Side chain replacements in a minibinder against FabZ

The binder covers a surface of FabZ, the 3-hydroxyacyl-[acyl-carrier-protein] dehydratase of Idiomarina loihiensis, made of an exposed strand edge, neighboring loops and the start of a helix. Complexes of target and binder are modelled, and all binding outcomes are predicted from those models rather than measured.

Target sequence: MKITESGFDIQGVLDLLPHRYPFLLIDRVIETNSKDSLHAIKNVTFNEPMFNGHFPAKPIFPGVLLLEAIAQACGLLGFKITESKKNANDLYLFAGIDNARFKRQVIPGDTVDFFVTFEKERRGIWKFTGRAEVDGDVACTAEIICARREV

Starting binder, 84 residues: SDDNEIVIRADLKKGEVEVKRIFSNLLILVALEPVIDKLMEGYSKEEIERDVEILLRMIKEARGETKVSIEQDGNIITITFSKN

Predicted complex (target, then binder):
């Protein structure tokens, strides 16, 4: 999917998130309004380390990594919301998930679209909703809770 | 209250799984994965018992004494982890 005017490539992701190989799960941000929504993607390929063990007979992208990827997209949105305000040393720490739903498995060859929405923030606790889609079908939805901490 | 319960609910016919209250504990997340996968593929409650036992151990390590129930009503399996 082509990056729009408000989006950014992997270098932009690396500039905002501290995650690195093999835990960084976002390839591109397609679009964000820097206020309450962000669209990101990950290309799932067979050449990823988790497929060595998950599962040798049937490669499936782990559902818990879909949740982690949604949380990383939420972190990107959080940074974009506060970009003009504060120090660049803050971190978004994944604190929890409510009401995760898994509706289809993701496999090598899929491109996953992550759509995340900022819901509210109080005292450094940020709440988002997010979903992962493949080919327009919902694969996973969740409510994501992050703690923003100054380092 | 119900805030202390972790609930996994699966519709085996649709291959859909819902999890209430996932904590950002790595061992719990790792142990949860095969339960989710097998339920989405329609495995019976007997076929997931070992995976559920491993998950129970990880929850106990993180949160203390915990009991588990597995109930099935037709195509719906509900796994509930609650404090003793």
């Amino acid at each position: 999917m082509k990056i729009t005017e408000s989006g950014f490539d992997i270098q932009g992701v690396l500039d905002l998130l501290p995650h690195r190989y093999p835990f960084l799960l976002i390839d591109r941000v397609i679009e964000t309004n820097s206020k309450d929504s962000l669209h990101a993607i990950k290309n799932v390929t067979f050449n990823e380390p988790m497929f060595n063990g998950h599962f040798p007979a049937k490669p499936i992208f782990p559902g818990v990594l879909l949740l982690e990827a949604i949380a990383q997209a939420c972190g990107l949105l959080g940074f974009k919301i506060t970009e003009s305000k504060k120090n660049a040393n803050d971190l978004y720490l994944f604190a929890g998930i409510d009401n995760a739903r898994f509706k289809r498995q993701v496999i090598p060859g899929d491109t996953v679209d992550f759509f995340v929405t900022f819901e509210k923030e109080r005292r450094g606790i940020w709440k988002f909703t997010g979903r992962a889609e493949v080919d327009g079908d919902v694969a996973c939805t969740a409510e994501i809770i992050c703690a923003r901490r100054e380092v | 209250s119900d805030d202390n319960e972790i609930v996994i609910r699966a519709d085996l016919k649709k291959g859909e799984v819902e999890v209430k209250r996932i904590f950002s504990n790595l061992l719990i997340l790792v142990a949860l994965e095969p339960v989710i996968d097998k339920l989405m593929e329609g495995y019976s409650k007997e076929e997931i018992e070992r995976d559920v036992e491993i998950l129970l151990r990880m929850i106990k390590e993180a949160r203390g004494e915990t009991k588990v129930s597995i109930e099935q009503d037709g195509n719906i399996i509900t796994i509930t982890f609650s404090k003793n």

The binder's second strand and the loop after it run along target residues F94 to K103, while its first helix lies against target H54, F55, V64 and F102. Each variant is made from the best design so far and compared with it. Replacements are always in the binder.

The first variant has R to N at position 21 and S to L at position 24. In the binder's loop, R21 forms a salt bridge with target D98, and S24 touches target F94 and A95, hydrogen bonding to the F94 backbone. The pair is predicted to be deleterious and is dropped. L24 extends its packing to G96, but N21 offers only a backbone hydrogen bond to target I97. The lost charge pair may be responsible, although neither replacement is tested alone.

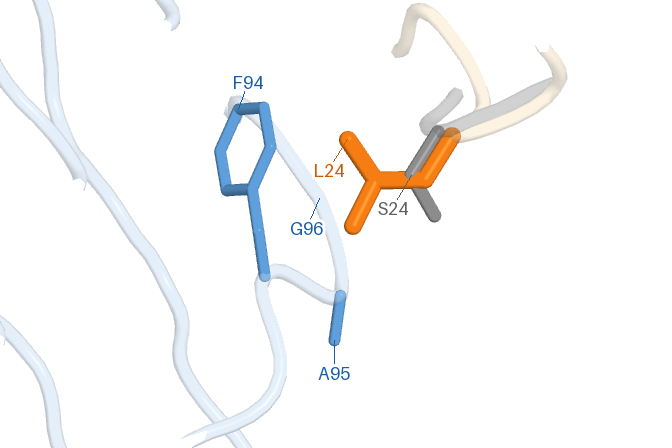
S to L at position 24 beside target F94, A95 and G96, with the old side chain gray, the new one orange and target residues blue. Dashes in these pictures mark polar contacts in a single prediction; the description keeps to bonds found in a majority of the models.

Next comes L to K at position 56, in the second helix, where leucine has no lasting contact with FabZ. The predicted effect is neutral, so L56 stays. Lysine makes no lasting contact either, which probably explains the indifference.

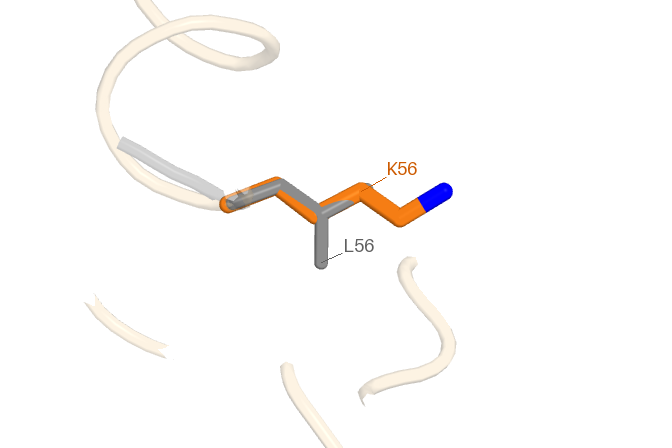
L to K at position 56, with no target residue near enough to draw.

Another variant combines G to I at position 15 with E to S at position 33. G15, on the strand, grazes target F102 and K103. E33, on the first helix, lies against target H54, P62 and V64 and hydrogen bonds to H54 and the backbone of G63 and V64. The combination is predicted to be neutral and is not kept. I15 remains peripheral, and S33 touches only V64. New packing by binder V17, L32 and D37, on F102, V64 and H54 respectively, may offset the lost bonds.

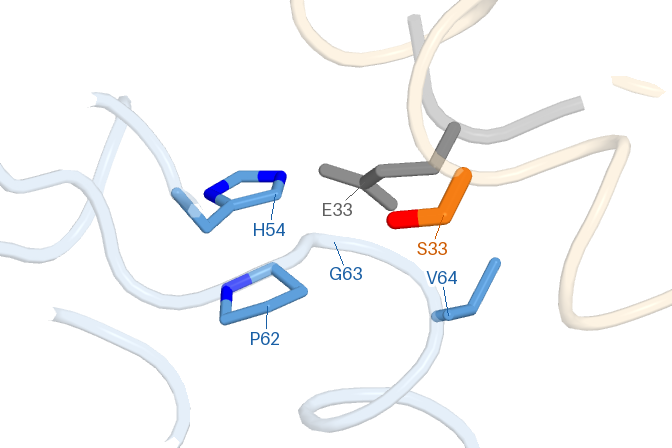
E to S at position 33, with target H54, P62, G63 and V64.

R to K at position 21 alters the residue paired with target D98. This too is predicted to be neutral, and arginine is retained. Lysine keeps the salt bridge, suggesting that either positive side chain serves.

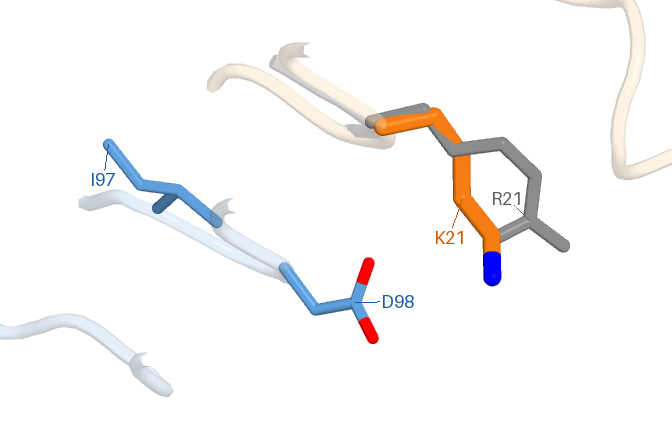
R to K at position 21, with target I97 and D98.

D to S at position 37 changes a first-helix residue that hydrogen bonds to target H54 and rests on F55. The replacement is predicted to be beneficial and joins the best design so far. S37 still touches F55, but the H54 bond disappears, as does the contact of binder L29 with target V64. These losses do not explain the gain; perhaps a small, uncharged group is easier to bury beside the aromatic ring.

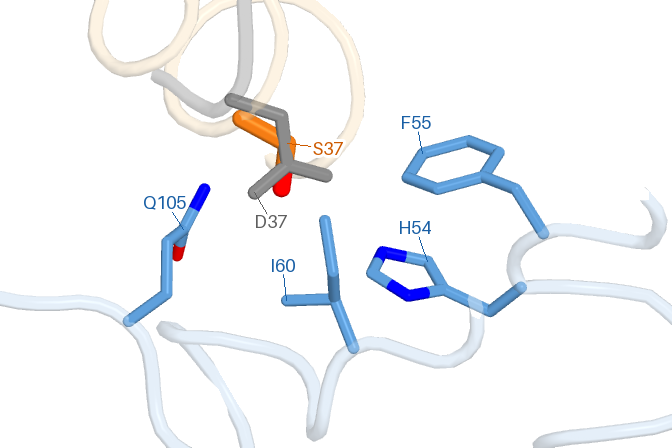
D to S at position 37, with target H54, F55, I60 and Q105.

In this updated design, binder S24 touches only target A95. S to P at position 24 is predicted to be beneficial and is carried forward. Proline lies against F94, A95 and G96. Its ring plausibly suits this nonpolar patch while also restricting the motion of the loop.

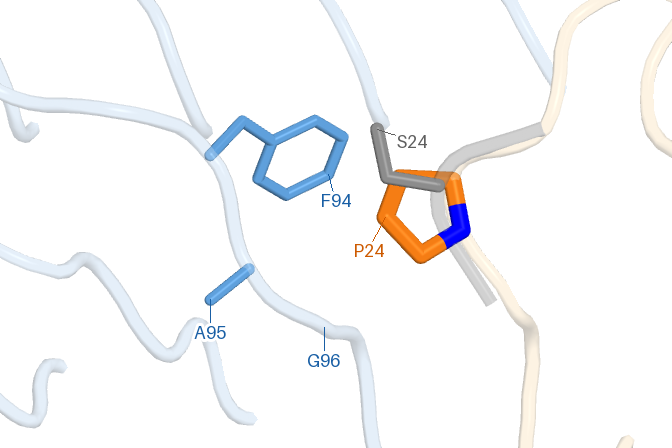
S to P at position 24, with target F94, A95 and G96.

The next variant makes E to D at position 16, where the strand rests on target K103, and E to V at position 33, where glutamate bonds to target H54, G63 and V64. Together they are predicted to be strongly deleterious and are discarded. D16 scarcely reaches K103. V33 still meets H54, P62 and V64 but has no polar group to make hydrogen bonds. Either loss could contribute.

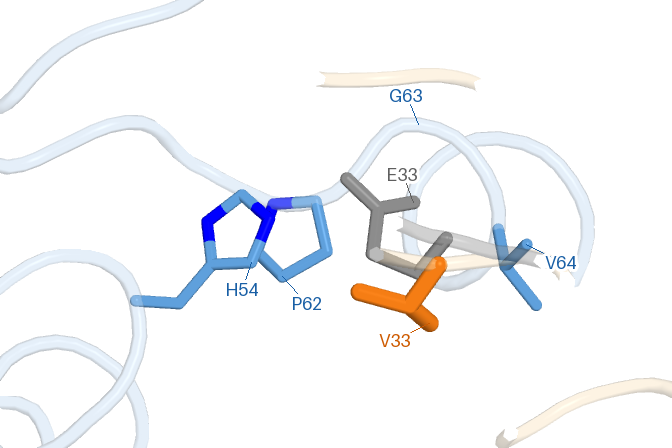
E to V at position 33, with target H54, P62, G63 and V64.

R to M at position 63 concerns a second-helix residue with no persistent target contact. The prediction is neutral, and R63 remains. Methionine also stays clear of FabZ, so the change in charge presumably matters little there.

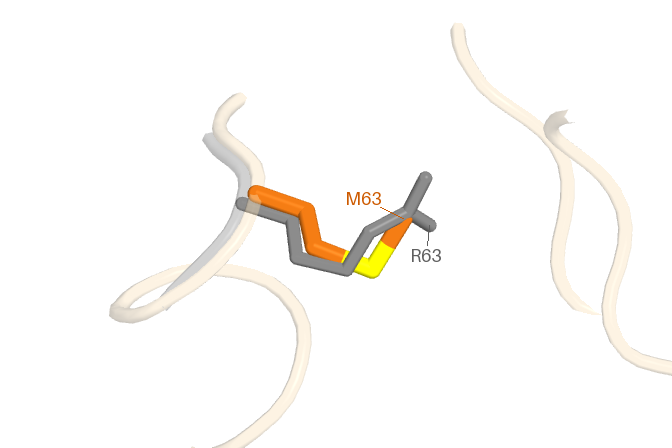
R to M at position 63, with no target residue within drawing range.

E to V at position 18 is paired with K to S at position 20. Binder E18 lies against target R101, and K20 makes a backbone hydrogen bond with target N99. The pair is predicted to be beneficial, and both enter the best design so far. V18 and S20 preserve those contacts, while binder P24 loses touch with G96, so the contacts offer no clear explanation. Valine's preference for strands may help, but the credit cannot be divided.

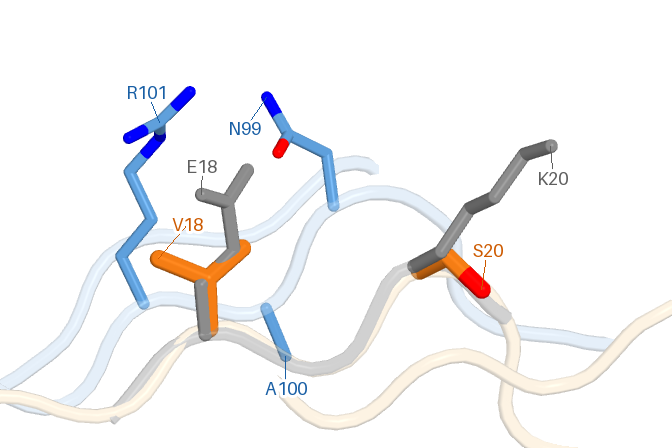
E to V at position 18 and K to S at position 20, with target N99, A100 and R101.

E to K at position 33 reverses the charge of the residue bonded to target H54, G63 and V64. It is predicted to be strongly deleterious, and glutamate stays. K33 touches H54, P62 and V64 but forms none of those bonds, and a new bond from binder S37 to H54 does not make up the difference. Backbone NH groups at the start of a helix generally welcome a negative hydrogen bond acceptor, so a positive donor is probably a poor match.

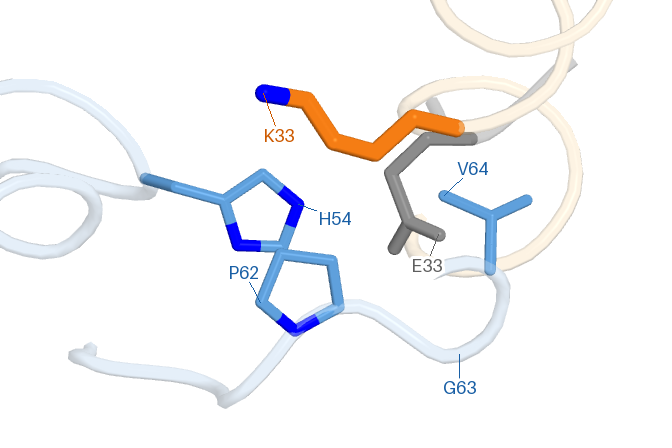
E to K at position 33, with target H54, P62, G63 and V64.

A further variant carries I to V at position 22 and E to Y at position 33. Binder I22 meets target I97 through both side chain packing and a backbone hydrogen bond, while E33 bonds to H54 and the helix start. The predicted effect is strongly deleterious, and neither is adopted. V22 keeps both kinds of contact. Y33 bonds to H54 and reaches F55, but loses the bonds to G63 and V64, possibly because its ring is too bulky to place an acceptor there.

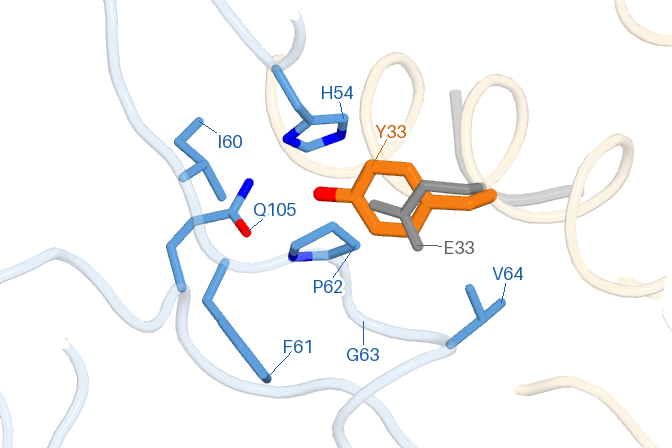
E to Y at position 33, with target H54, I60, F61, P62, G63, V64 and Q105.

I to T at position 22 changes only the residue lying against target I97. This is predicted to be deleterious, so isoleucine remains. Threonine preserves the packing and backbone bond, but its hydroxyl is probably less suited to these nonpolar surroundings.

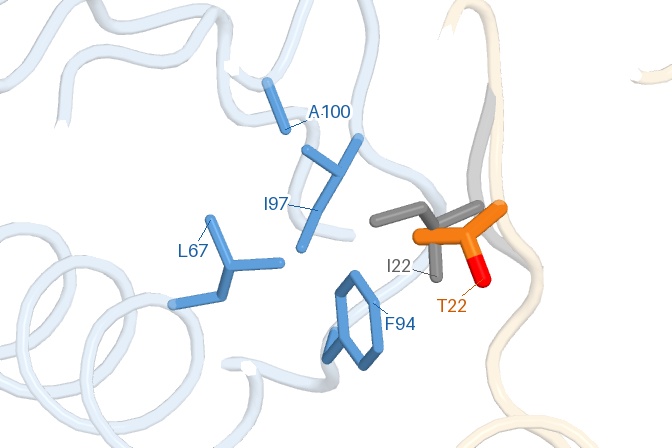
I to T at position 22, with target L67, F94, I97 and A100.

R to L at position 21 is then combined with E to D at position 41. R21 pairs with target D98, while E41, on the first helix, forms a salt bridge with target K58 and a hydrogen bond with Q105. The variant is predicted to be deleterious and is set aside. L21 touches D98 and bonds to it through the backbone, without a charge pair. The shorter D41 keeps K58 but misses Q105. Binder S20 and P24 also lose their contacts, suggesting that the loop shifts.

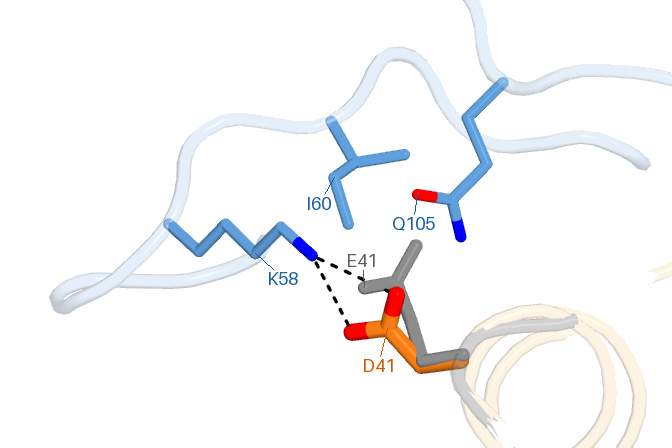
E to D at position 41, with target K58, I60 and Q105.

I to F at position 22 and E to Q at position 33 alter the residues facing target I97 and the H54, G63 and V64 site, respectively. The prediction is strongly deleterious, and both are rejected. Yet F22 and Q33 reproduce the earlier contacts, hydrogen bonds included, so lost contacts are not the explanation. Crowding by phenylalanine, the missing negative charge, or both may be involved.

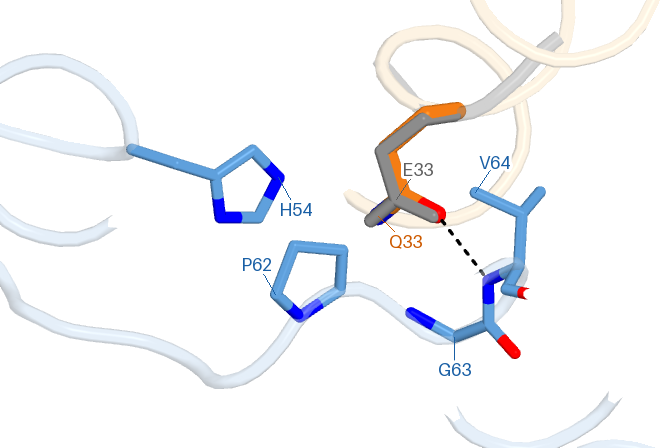
E to Q at position 33, with target H54, P62, G63 and V64.

On the first helix, L to I at position 29 accompanies L to I at position 32. L29 is again resting on target V64, which L32 only brushes. The pair is predicted to be neutral, and the leucines stay. The isoleucines make much the same contacts, although binder I22 loses its packing on I97. The V64 patch appears to accept either shape.

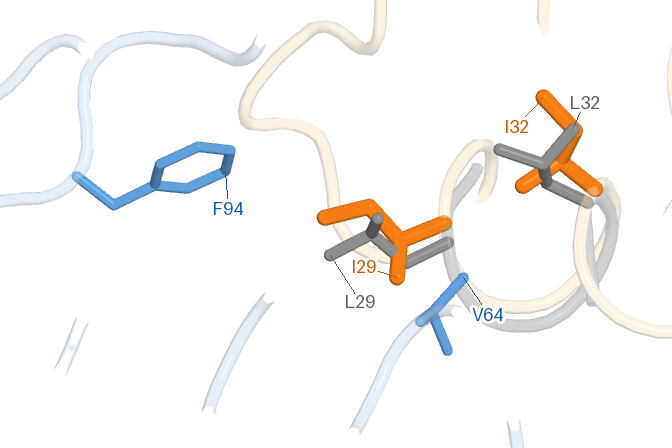
L to I at positions 29 and 32, with target V64 and F94.

V to A at position 17 comes with R to Q at position 21. V17 makes a backbone hydrogen bond with target F102, and R21 pairs with D98. This variant is predicted to be deleterious and is not retained. A17 keeps the backbone bond, whereas Q21 hardly reaches I97 or D98. The missing salt bridge is again a candidate cause, as is alanine's weaker preference for strands.

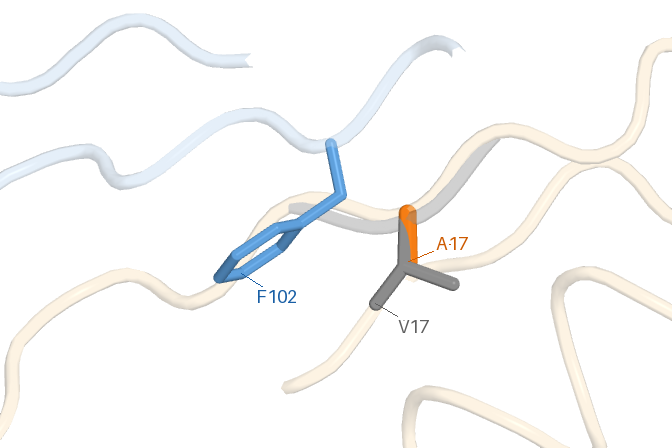
V to A at position 17, with target F102.

The best design overall carries E to V at position 18, K to S at position 20, S to P at position 24 and D to S at position 37. It is predicted to bind far better than the starting design, and its interface is modelled with confidence.

Final sequence: SDDNEIVIRADLKKGEVVVSRIFPNLLILVALEPVISKLMEGYSKEEIERDVEILLRMIKEARGETKVSIEQDGNIITITFSKN

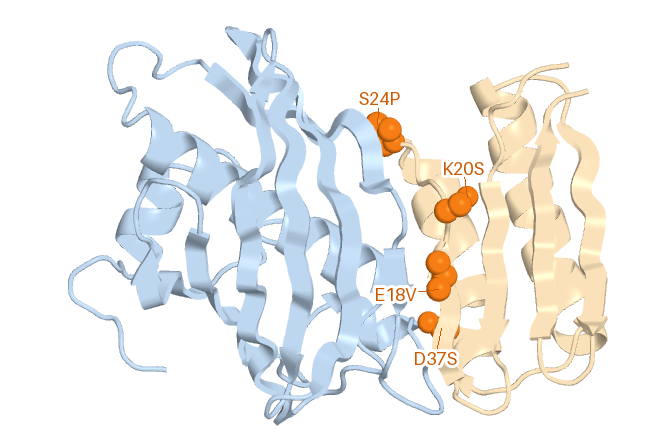
The whole final complex, with the target pale blue, the binder pale orange and side chains that differ from the start as orange spheres.

The predictions favor a binder whose backbone pairs with target I97, N99, A100 and F102 through positions 17, 19, 20 and 22, with V18 and S20 favored as a pair. Along this edge, they prefer R or K at position 21 opposite target D98, isoleucine over polar threonine at 22, and proline at 24 against target F94 and A95.

On the binder's helix, they favor an aliphatic residue at 29 against target V64 and serine over aspartate at 37 beside F55. Binder I36 and M40 cover target F102 but were never varied, and E41 reaches both K58 and Q105. Glutamate at 33 is the best-supported partner for target H54 and the backbone of G63 and V64, although serine was tolerated alongside I15 in an earlier design. The predictions argue most clearly against lysine at 33. They also caution against valine, tyrosine or glutamine there, and against an uncharged residue at 21, though each of these was tested only with another replacement.